# A nanobody against Pythium L-dopachrome isomerase

A small serine sits in a helix of L-dopachrome isomerase from *Pythium oligandrum*. In the starting model of our nanobody, an arginine, an aspartate and a phenylalanine all converge on it. Every structure and binding effect described here comes from computation, and none has been measured.

Target: MPYIKVATNLRRASFDADSVLKAFSKSLSDTFDRPEAAVMVQLEFGQDLILSGSTESCACAIMFCSHALSSTCKINTQRNPKTYAALSATMFEQFKIPANRVFLNLDDINENNWDFDGKPVGV

Starting nanobody: DVQLQESGGGLVQAGGSLRLSCAASGSTSSIIAMGWWRQAPGKEREFVARIFSDGSPALADSVKGRFTISIDSAENTLALQMNRLKPEDTAVYYCFADTGDDYWGQGTQVTVSS

Modelled complex:
Amino acid sequence: MPYIKVATNLRRASFDADSVLKAFSKSLSDTFDRPEAAVMVQLEFGQDLILSGSTESCACAIMFCSHALSSTCKINTQRNPKTYAALSATMFEQFKIPANRVFLNLDDINENNWDFDGKPVGV
Amino acid sequence: DVQLQESGGGLVQAGGSLRLSCAASGSTSSIIAMGWWRQAPGKEREFVARIFSDGSPALADSVKGRFTISIDSAENTLALQMNRLKPEDTAVYYCFADTGDDYWGQGTQVTVSS
Repeated sequence: MPYIKVATNLRRASFDADSVLKAFSKSLSDTFDRPEAAVMVQLEFGQDLILSGSTESCACAIMFCSHALSSTCKINTQRNPKTYAALSATMFEQFKIPANRVFLNLDDINENNWDFDGKPVGV
Repeated sequence: DVQLQESGGGLVQAGGSLRLSCAASGSTSSIIAMGWWRQAPGKEREFVARIFSDGSPALADSVKGRFTISIDSAENTLALQMNRLKPEDTAVYYCFADTGDDYWGQGTQVTVSS
């Protein structure tokens, strides 16, 4: 069950937010081989951000997932580079922000510490 | 510190074409993106198109294939070519610029008669 929070200092008015949400949802679905029904995307435009001492256009994202459900979400040394590449490509496609202006984090959540449909994500 | 002036709106029959222009003046060197939003009576503003300063465009699904966005970087003039216009395209069209801050034009009326 991947969940991503995406923030940028770019202005909301420059985007069709619905189209950007759909693009990230599809990107996560493809990246983790999961149906979009299992994906949540949160977007925040117009945020106060600084990266490497500069307030020029930038973005960050935190993706929450659980490695204990390897068939559900894959956070590990072998998989992570592919995940970063896919997310960076989506960031560039949607925002035209190059990878050196993007900060990505994968946060491995214990499957018993989060919920969907009133049930822990774990088995 | 950026001023935007729209032009080119008017009345046109369905199937017709219009070209909107937006001239930017003031501190234009900081413009990251320019675009168009529209508002029909009784509706919320909706995204129409945006172009980044590198020329990369995005258009709303409802106008893809009919509208084209472009920018003349020498004149800081944004254009929206609107072809095969439909009555549902009737709205006030607002020019937008992103400099890290939001700037909006006063709007230009487009009316498409059936």

Residues are numbered sequentially along each chain, without an antibody numbering scheme. Each candidate makes one or two swaps in the parent, the best nanobody so far, and is compared with it.

## CDR1 and CDR3 near R11 and S14

We begin with A33H in CDR1 and G100L in CDR3. The nanobody's A33 only grazes the target's S14, and G100 grazes its R11. The pair is predicted to bind far more weakly, with no dependable docked structure. Histidine may be too bulky so near the serine, though either swap could be responsible.

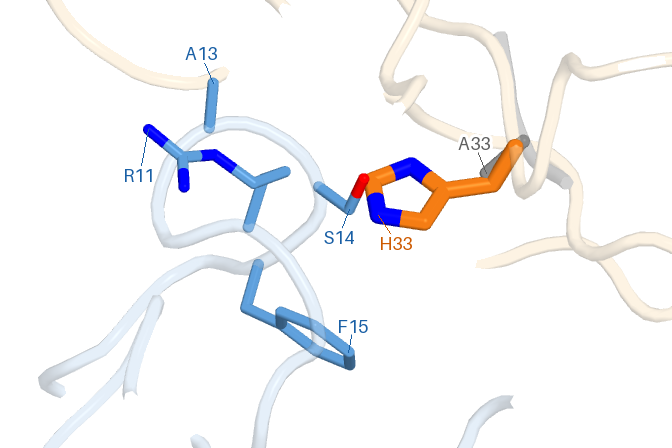
A33H overlaid on the parent's pose, with the old side chain gray, the new one orange and target residues R11, A13, S14 and F15 blue. The close-ups each come from a single predicted structure, whose polar contacts are dashed; some don't hold up in repeat predictions, and the text doesn't count them.

F96W and D98Q both alter CDR3. F96 rests against the target's A13 and S14, while D98 lies along R11 and hydrogen bonds to its backbone and to S14. The modelled interface deteriorates sharply, leaving the nanobody's placement uncertain. A larger ring could crowd the helix, and a longer, neutral side chain could miss the aspartate's bonds.

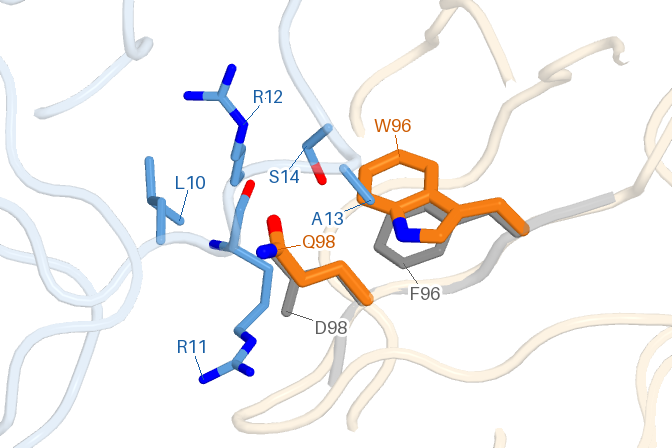
F96W and D98Q overlaid on the parent's pose, near target residues L10 to S14.

F96L and D102L put leucine in place of the ring against the target's A13 and S14 and the aspartate that forms a salt bridge with its R11. Predicted binding is much weaker, and no reliable pose emerges. Leucine may cover the helix less well than a flat ring, but the two effects cannot be separated.

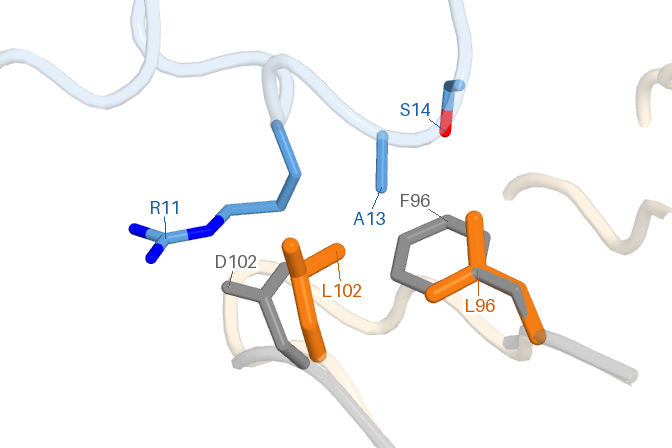
F96L and D102L overlaid on the parent's pose, beside target R11, A13 and S14.

## CDR2 and the hydrogen bonds to S14

In CDR2, R50 leans on the target's S14 and hydrogen bonds to its backbone, while S56 touches the target's K96. With R50L and S56D, the modelled interface deteriorates badly and no longer settles into a clear arrangement. An aspartate might suit the nearby lysine, but leucine cannot supply the arginine's hydrogen bond.

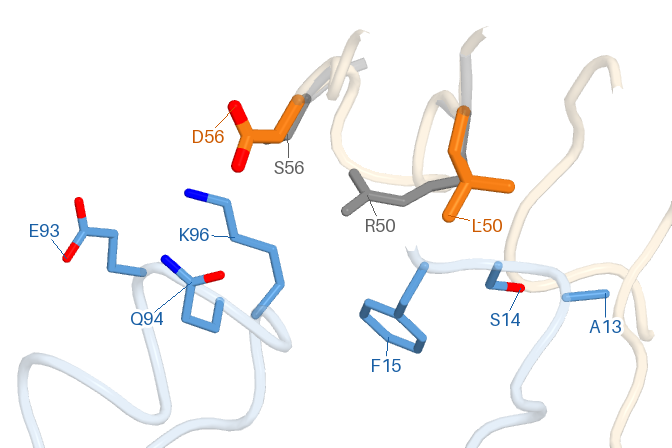
R50L and S56D overlaid on the parent's pose, with target residues including S14 and K96.

D98L and D102A remove two acids: one hydrogen bonded to the target's R11 backbone and S14, the other paired with R11's charge. This candidate is expected to bind far more weakly, and its pose is unresolved. Neither new side chain can hydrogen bond, which may matter on this polar stretch.

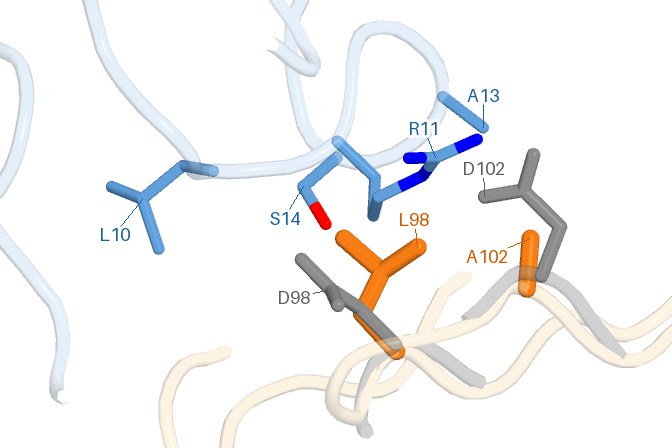
D98L and D102A overlaid on the parent's pose, near target L10, R11, A13 and S14.

F52Y adds a hydroxyl to the CDR2 ring that meets the target's F15, F95 and K96, while D98E lengthens the acid bonded to R11 and S14. The modelled interface deteriorates severely, with no trustworthy pose. Both swaps are conservative, so at least one position seems to need a close fit.

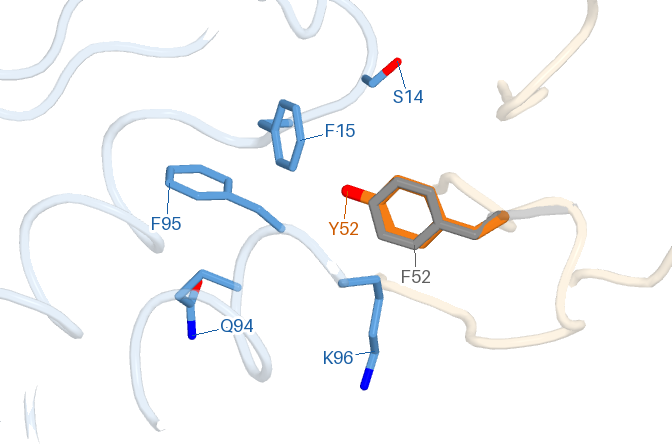
F52Y overlaid on the parent's pose, with target residues including F15, F95 and K96.

R50F changes only the arginine bonded to the backbone of the target's S14. Binding is predicted to be much weaker, and the nanobody finds no convincing position. An aromatic ring offers surface but no hydrogen bond donor, a likely shortcoming here.

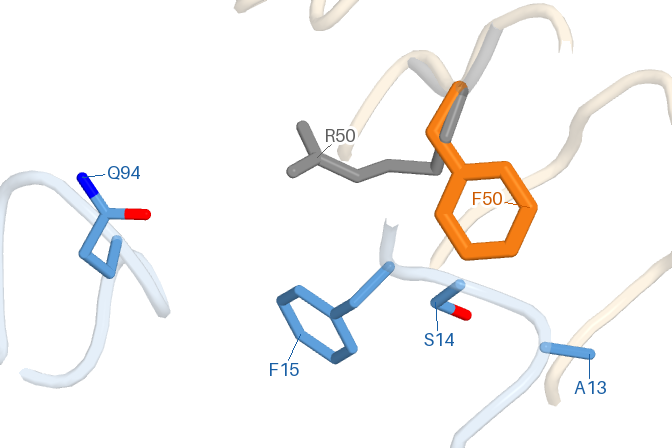
R50F overlaid on the parent's pose, beside target A13, S14, F15 and Q94.

## The CDR3 loop and its neighbours

D101R and D102T replace adjacent aspartates. D101 just brushes the target's R11, and D102 forms the salt bridge with it. This candidate is predicted to bind more tightly and becomes the parent. R101 still only brushes R11, and T102 makes slight contact with R11 and A13. The salt bridge is evidently dispensable in this combination, but the contacts explain neither the gain nor which swap supplies it.

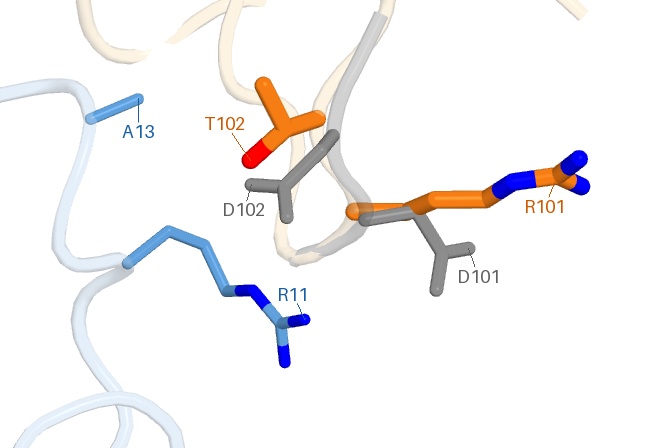
D101R and D102T beside target R11 and A13.

F96Y adds a hydroxyl to the ring lying against the target's A13 and S14. The modelled interface deteriorates steeply, and the pose becomes unreliable. With just one swap involved, the likely reading is that this spot lacks room or a bonding partner for the extra polar group.

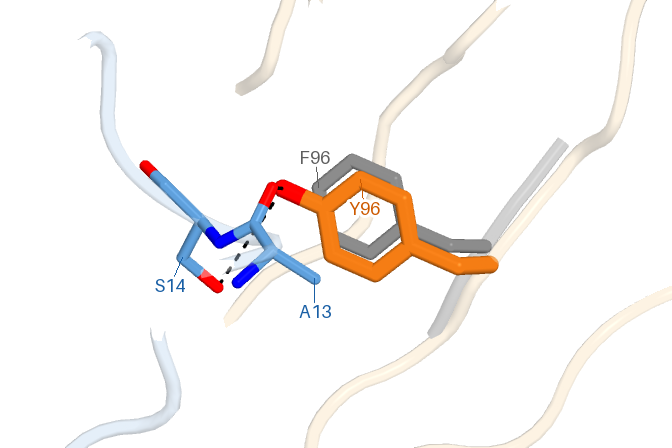
F96Y beside target A13 and S14.

G100R puts a long, charged side chain on a glycine that scarcely meets the target's R11. The modelled interface improves, and the swap joins D101R and D102T in the parent. R100 hydrogen bonds to T55 in a target loop, and the nanobody's D98 gains a bond to the backbone of S14. The arginine's reach probably adds an anchor and may help settle CDR3.

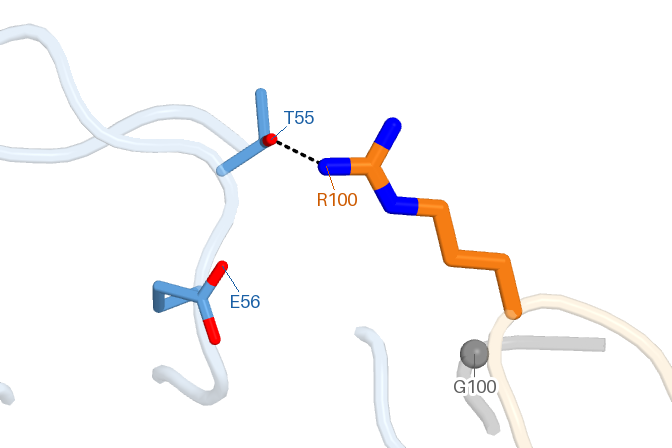
G100R beside target T55 and E56.

I32P changes the CDR1 residue resting on the target's L10, and R100I replaces the arginine bonded to T55. Together they are predicted to bind far more weakly, without a credible pose. Isoleucine cannot keep that bond, and proline may distort CDR1, so both are suspects.

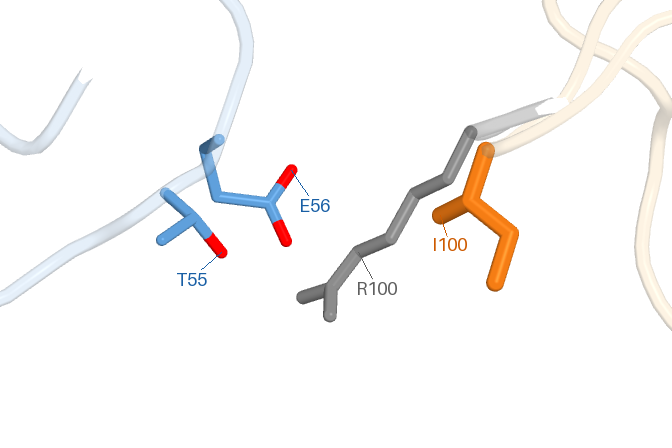
R100I beside target T55 and E56.

S56A strips the hydroxyl from the serine touching the target's K96, and T102H enlarges a residue in light contact with its R11 and A13. Expected binding is much weaker, and the placement is left in doubt. The lost hydroxyl or the added bulk could matter, but those modest contacts do not explain so large a drop.

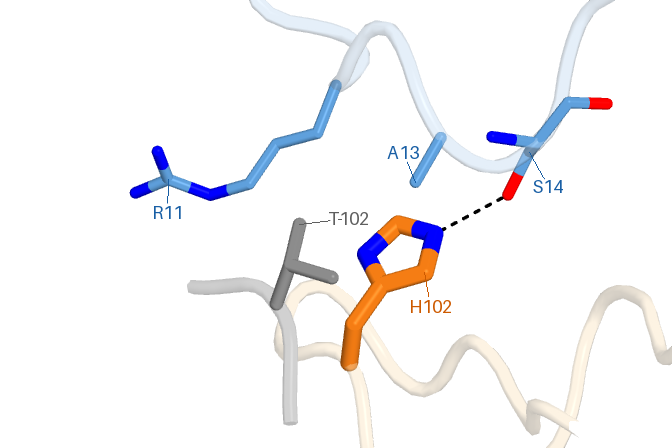
T102H beside target R11, A13 and S14.

## CDR2 and CDR3 along R11 to F15

R50A shortens the arginine bonded to the target's S14 backbone, and F96E turns the ring against A13 and S14 into an acid. The modelled interface deteriorates drastically and yields no stable arrangement. The pair probably loses a hydrogen bond while placing a charge where nonpolar packing is preferred.

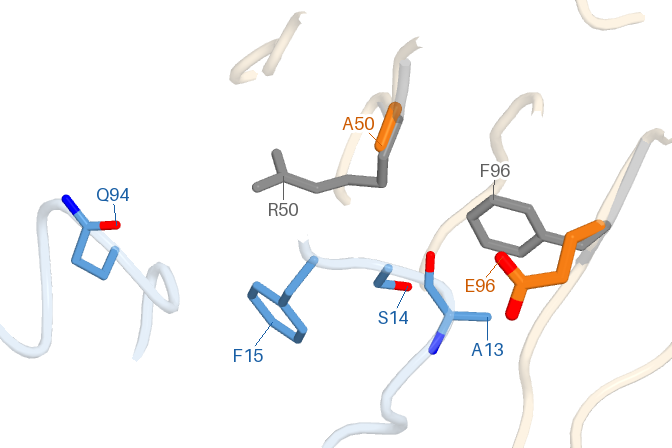
R50A and F96E overlaid on the parent's pose, near target A13, S14, F15 and Q94.

F52I exchanges the ring touching the target's F15, F95 and K96 for a branched hydrocarbon. It is predicted to bind far more weakly, with no well-defined pose. Being hydrophobic seems insufficient, perhaps because the target's two phenylalanines favor a flat aromatic partner.

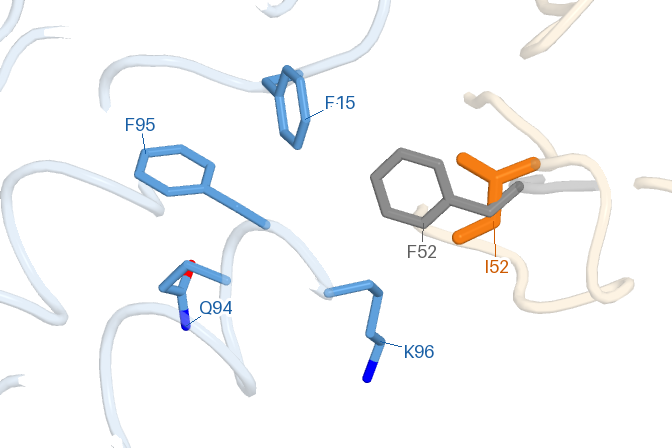
F52I beside target F15, Q94, F95 and K96.

F52Y returns, now without D98E, at the same contact with the target's F15, F95 and K96. The modelled interface deteriorates heavily, and the docking is uncertain. The hydroxyl alone is enough to do this in the current parent, presumably because it fits poorly in a largely nonpolar patch.

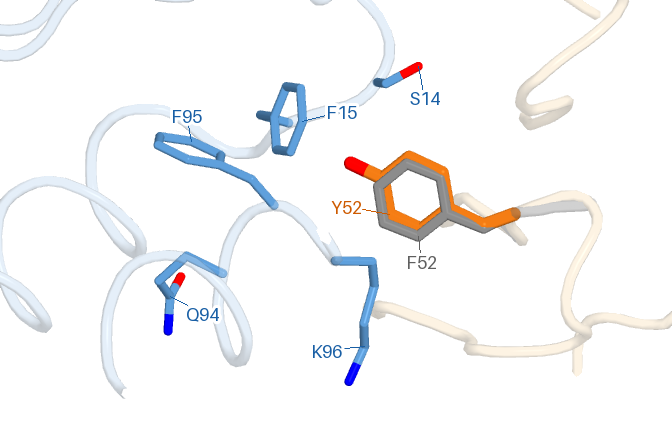
F52Y overlaid on the parent's pose, with target residues including F15, F95 and K96.

R50W offers a large ring with an NH group in place of the arginine bonded to the target's S14 backbone. Predicted binding is far weaker, and no pose is convincing. Tryptophan can donate a hydrogen bond, but it probably lacks arginine's flexibility and reach.

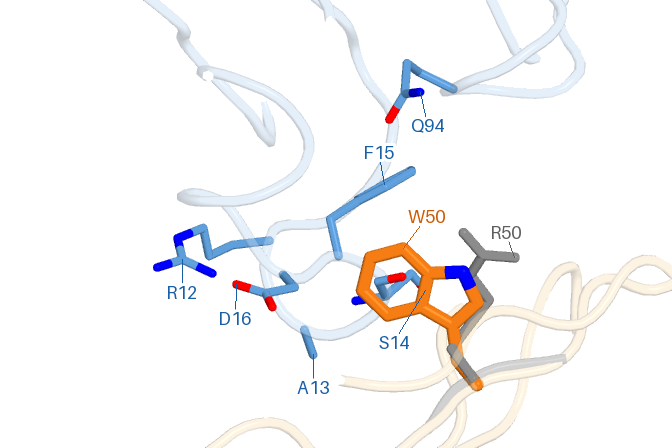
R50W overlaid on the parent's pose, near target residues R12 to D16 and Q94.

R101K trades one positive side chain for another at a CDR3 position that hardly meets the target's R11. Predicted binding is essentially unchanged, so the parent keeps its arginine. Lysine makes the same faint contact, suggesting that nothing here depends on arginine's particular shape.

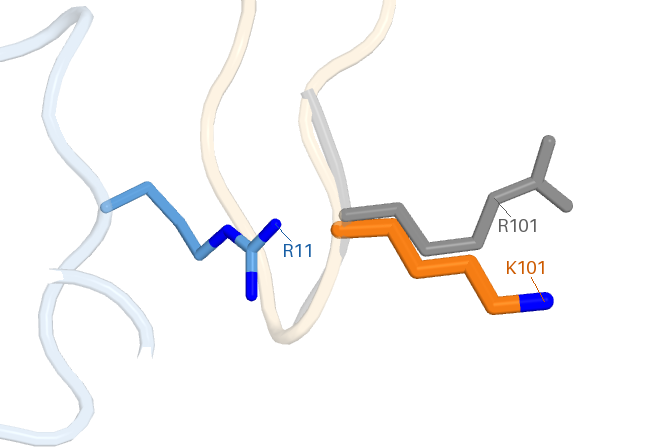
R101K beside target R11.

F96D replaces the ring against the target's A13 and S14 with a short acid, while T99P changes a CDR3 residue that skims R11. The modelled interface deteriorates greatly, and the nanobody cannot be placed reliably. Losing the ring is a plausible cause, given the other swaps at this position, though proline may also bend the loop.

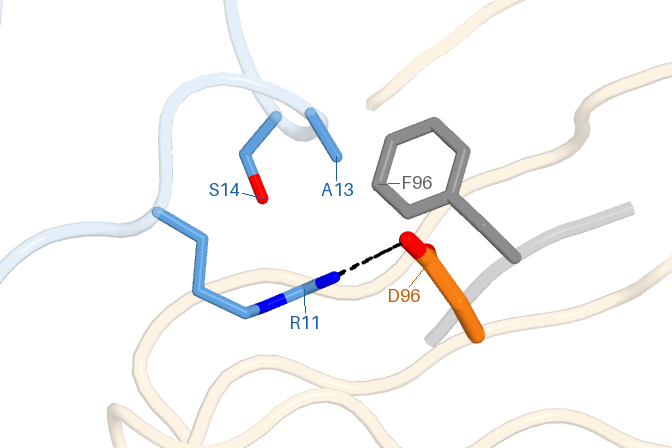
F96D beside target R11, A13 and S14.

## What this surface asks of a binder

The best design carries G100R, D101R and D102T. It is predicted to bind far more tightly than the starting nanobody, with moderate confidence in the modelled interface.

Final nanobody: DVQLQESGGGLVQAGGSLRLSCAASGSTSSIIAMGWWRQAPGKEREFVARIFSDGSPALADSVKGRFTISIDSAENTLALQMNRLKPEDTAVYYCFADTRRTYWGQGTQVTVSS

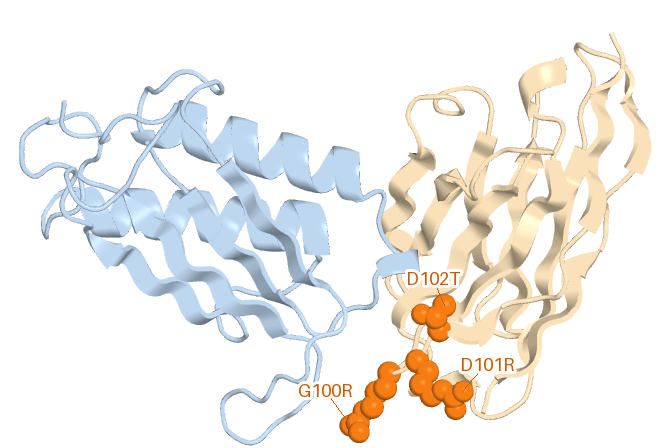
The final complex, with the target pale blue, the nanobody pale orange and the side chains that differ from the start shown as orange spheres.

The predictions favor a close fit around the target's A13, S14 and F15. The nanobody needs a long, flexible donor, R50, for the backbone of S14, and plain phenylalanines at 52 and 96. F52 meets the target's F15, F95 and K96, while F96 covers A13 and S14. Single swaps support all three choices. D98, a short acid bonded to S14, also looks worth keeping, although it is only ever changed in pairs.

Around that core, the nanobody's I32 meets L10 and its S56 meets K96. Framework residues W37 and W104 lie against A13, with W37 also bonding to its backbone, and F47 covers F15 and D16. None of these is tested on its own.

The predicted gains come from CDR3: an arginine at 100 that reaches the target's T55, and a positive residue at 101 together with threonine at 102, with no need for a salt bridge to R11. The models argue against hydrophobic replacements for R50, against hydroxyls on either key phenylalanine, and against trading the ring at 52 for a branched side chain.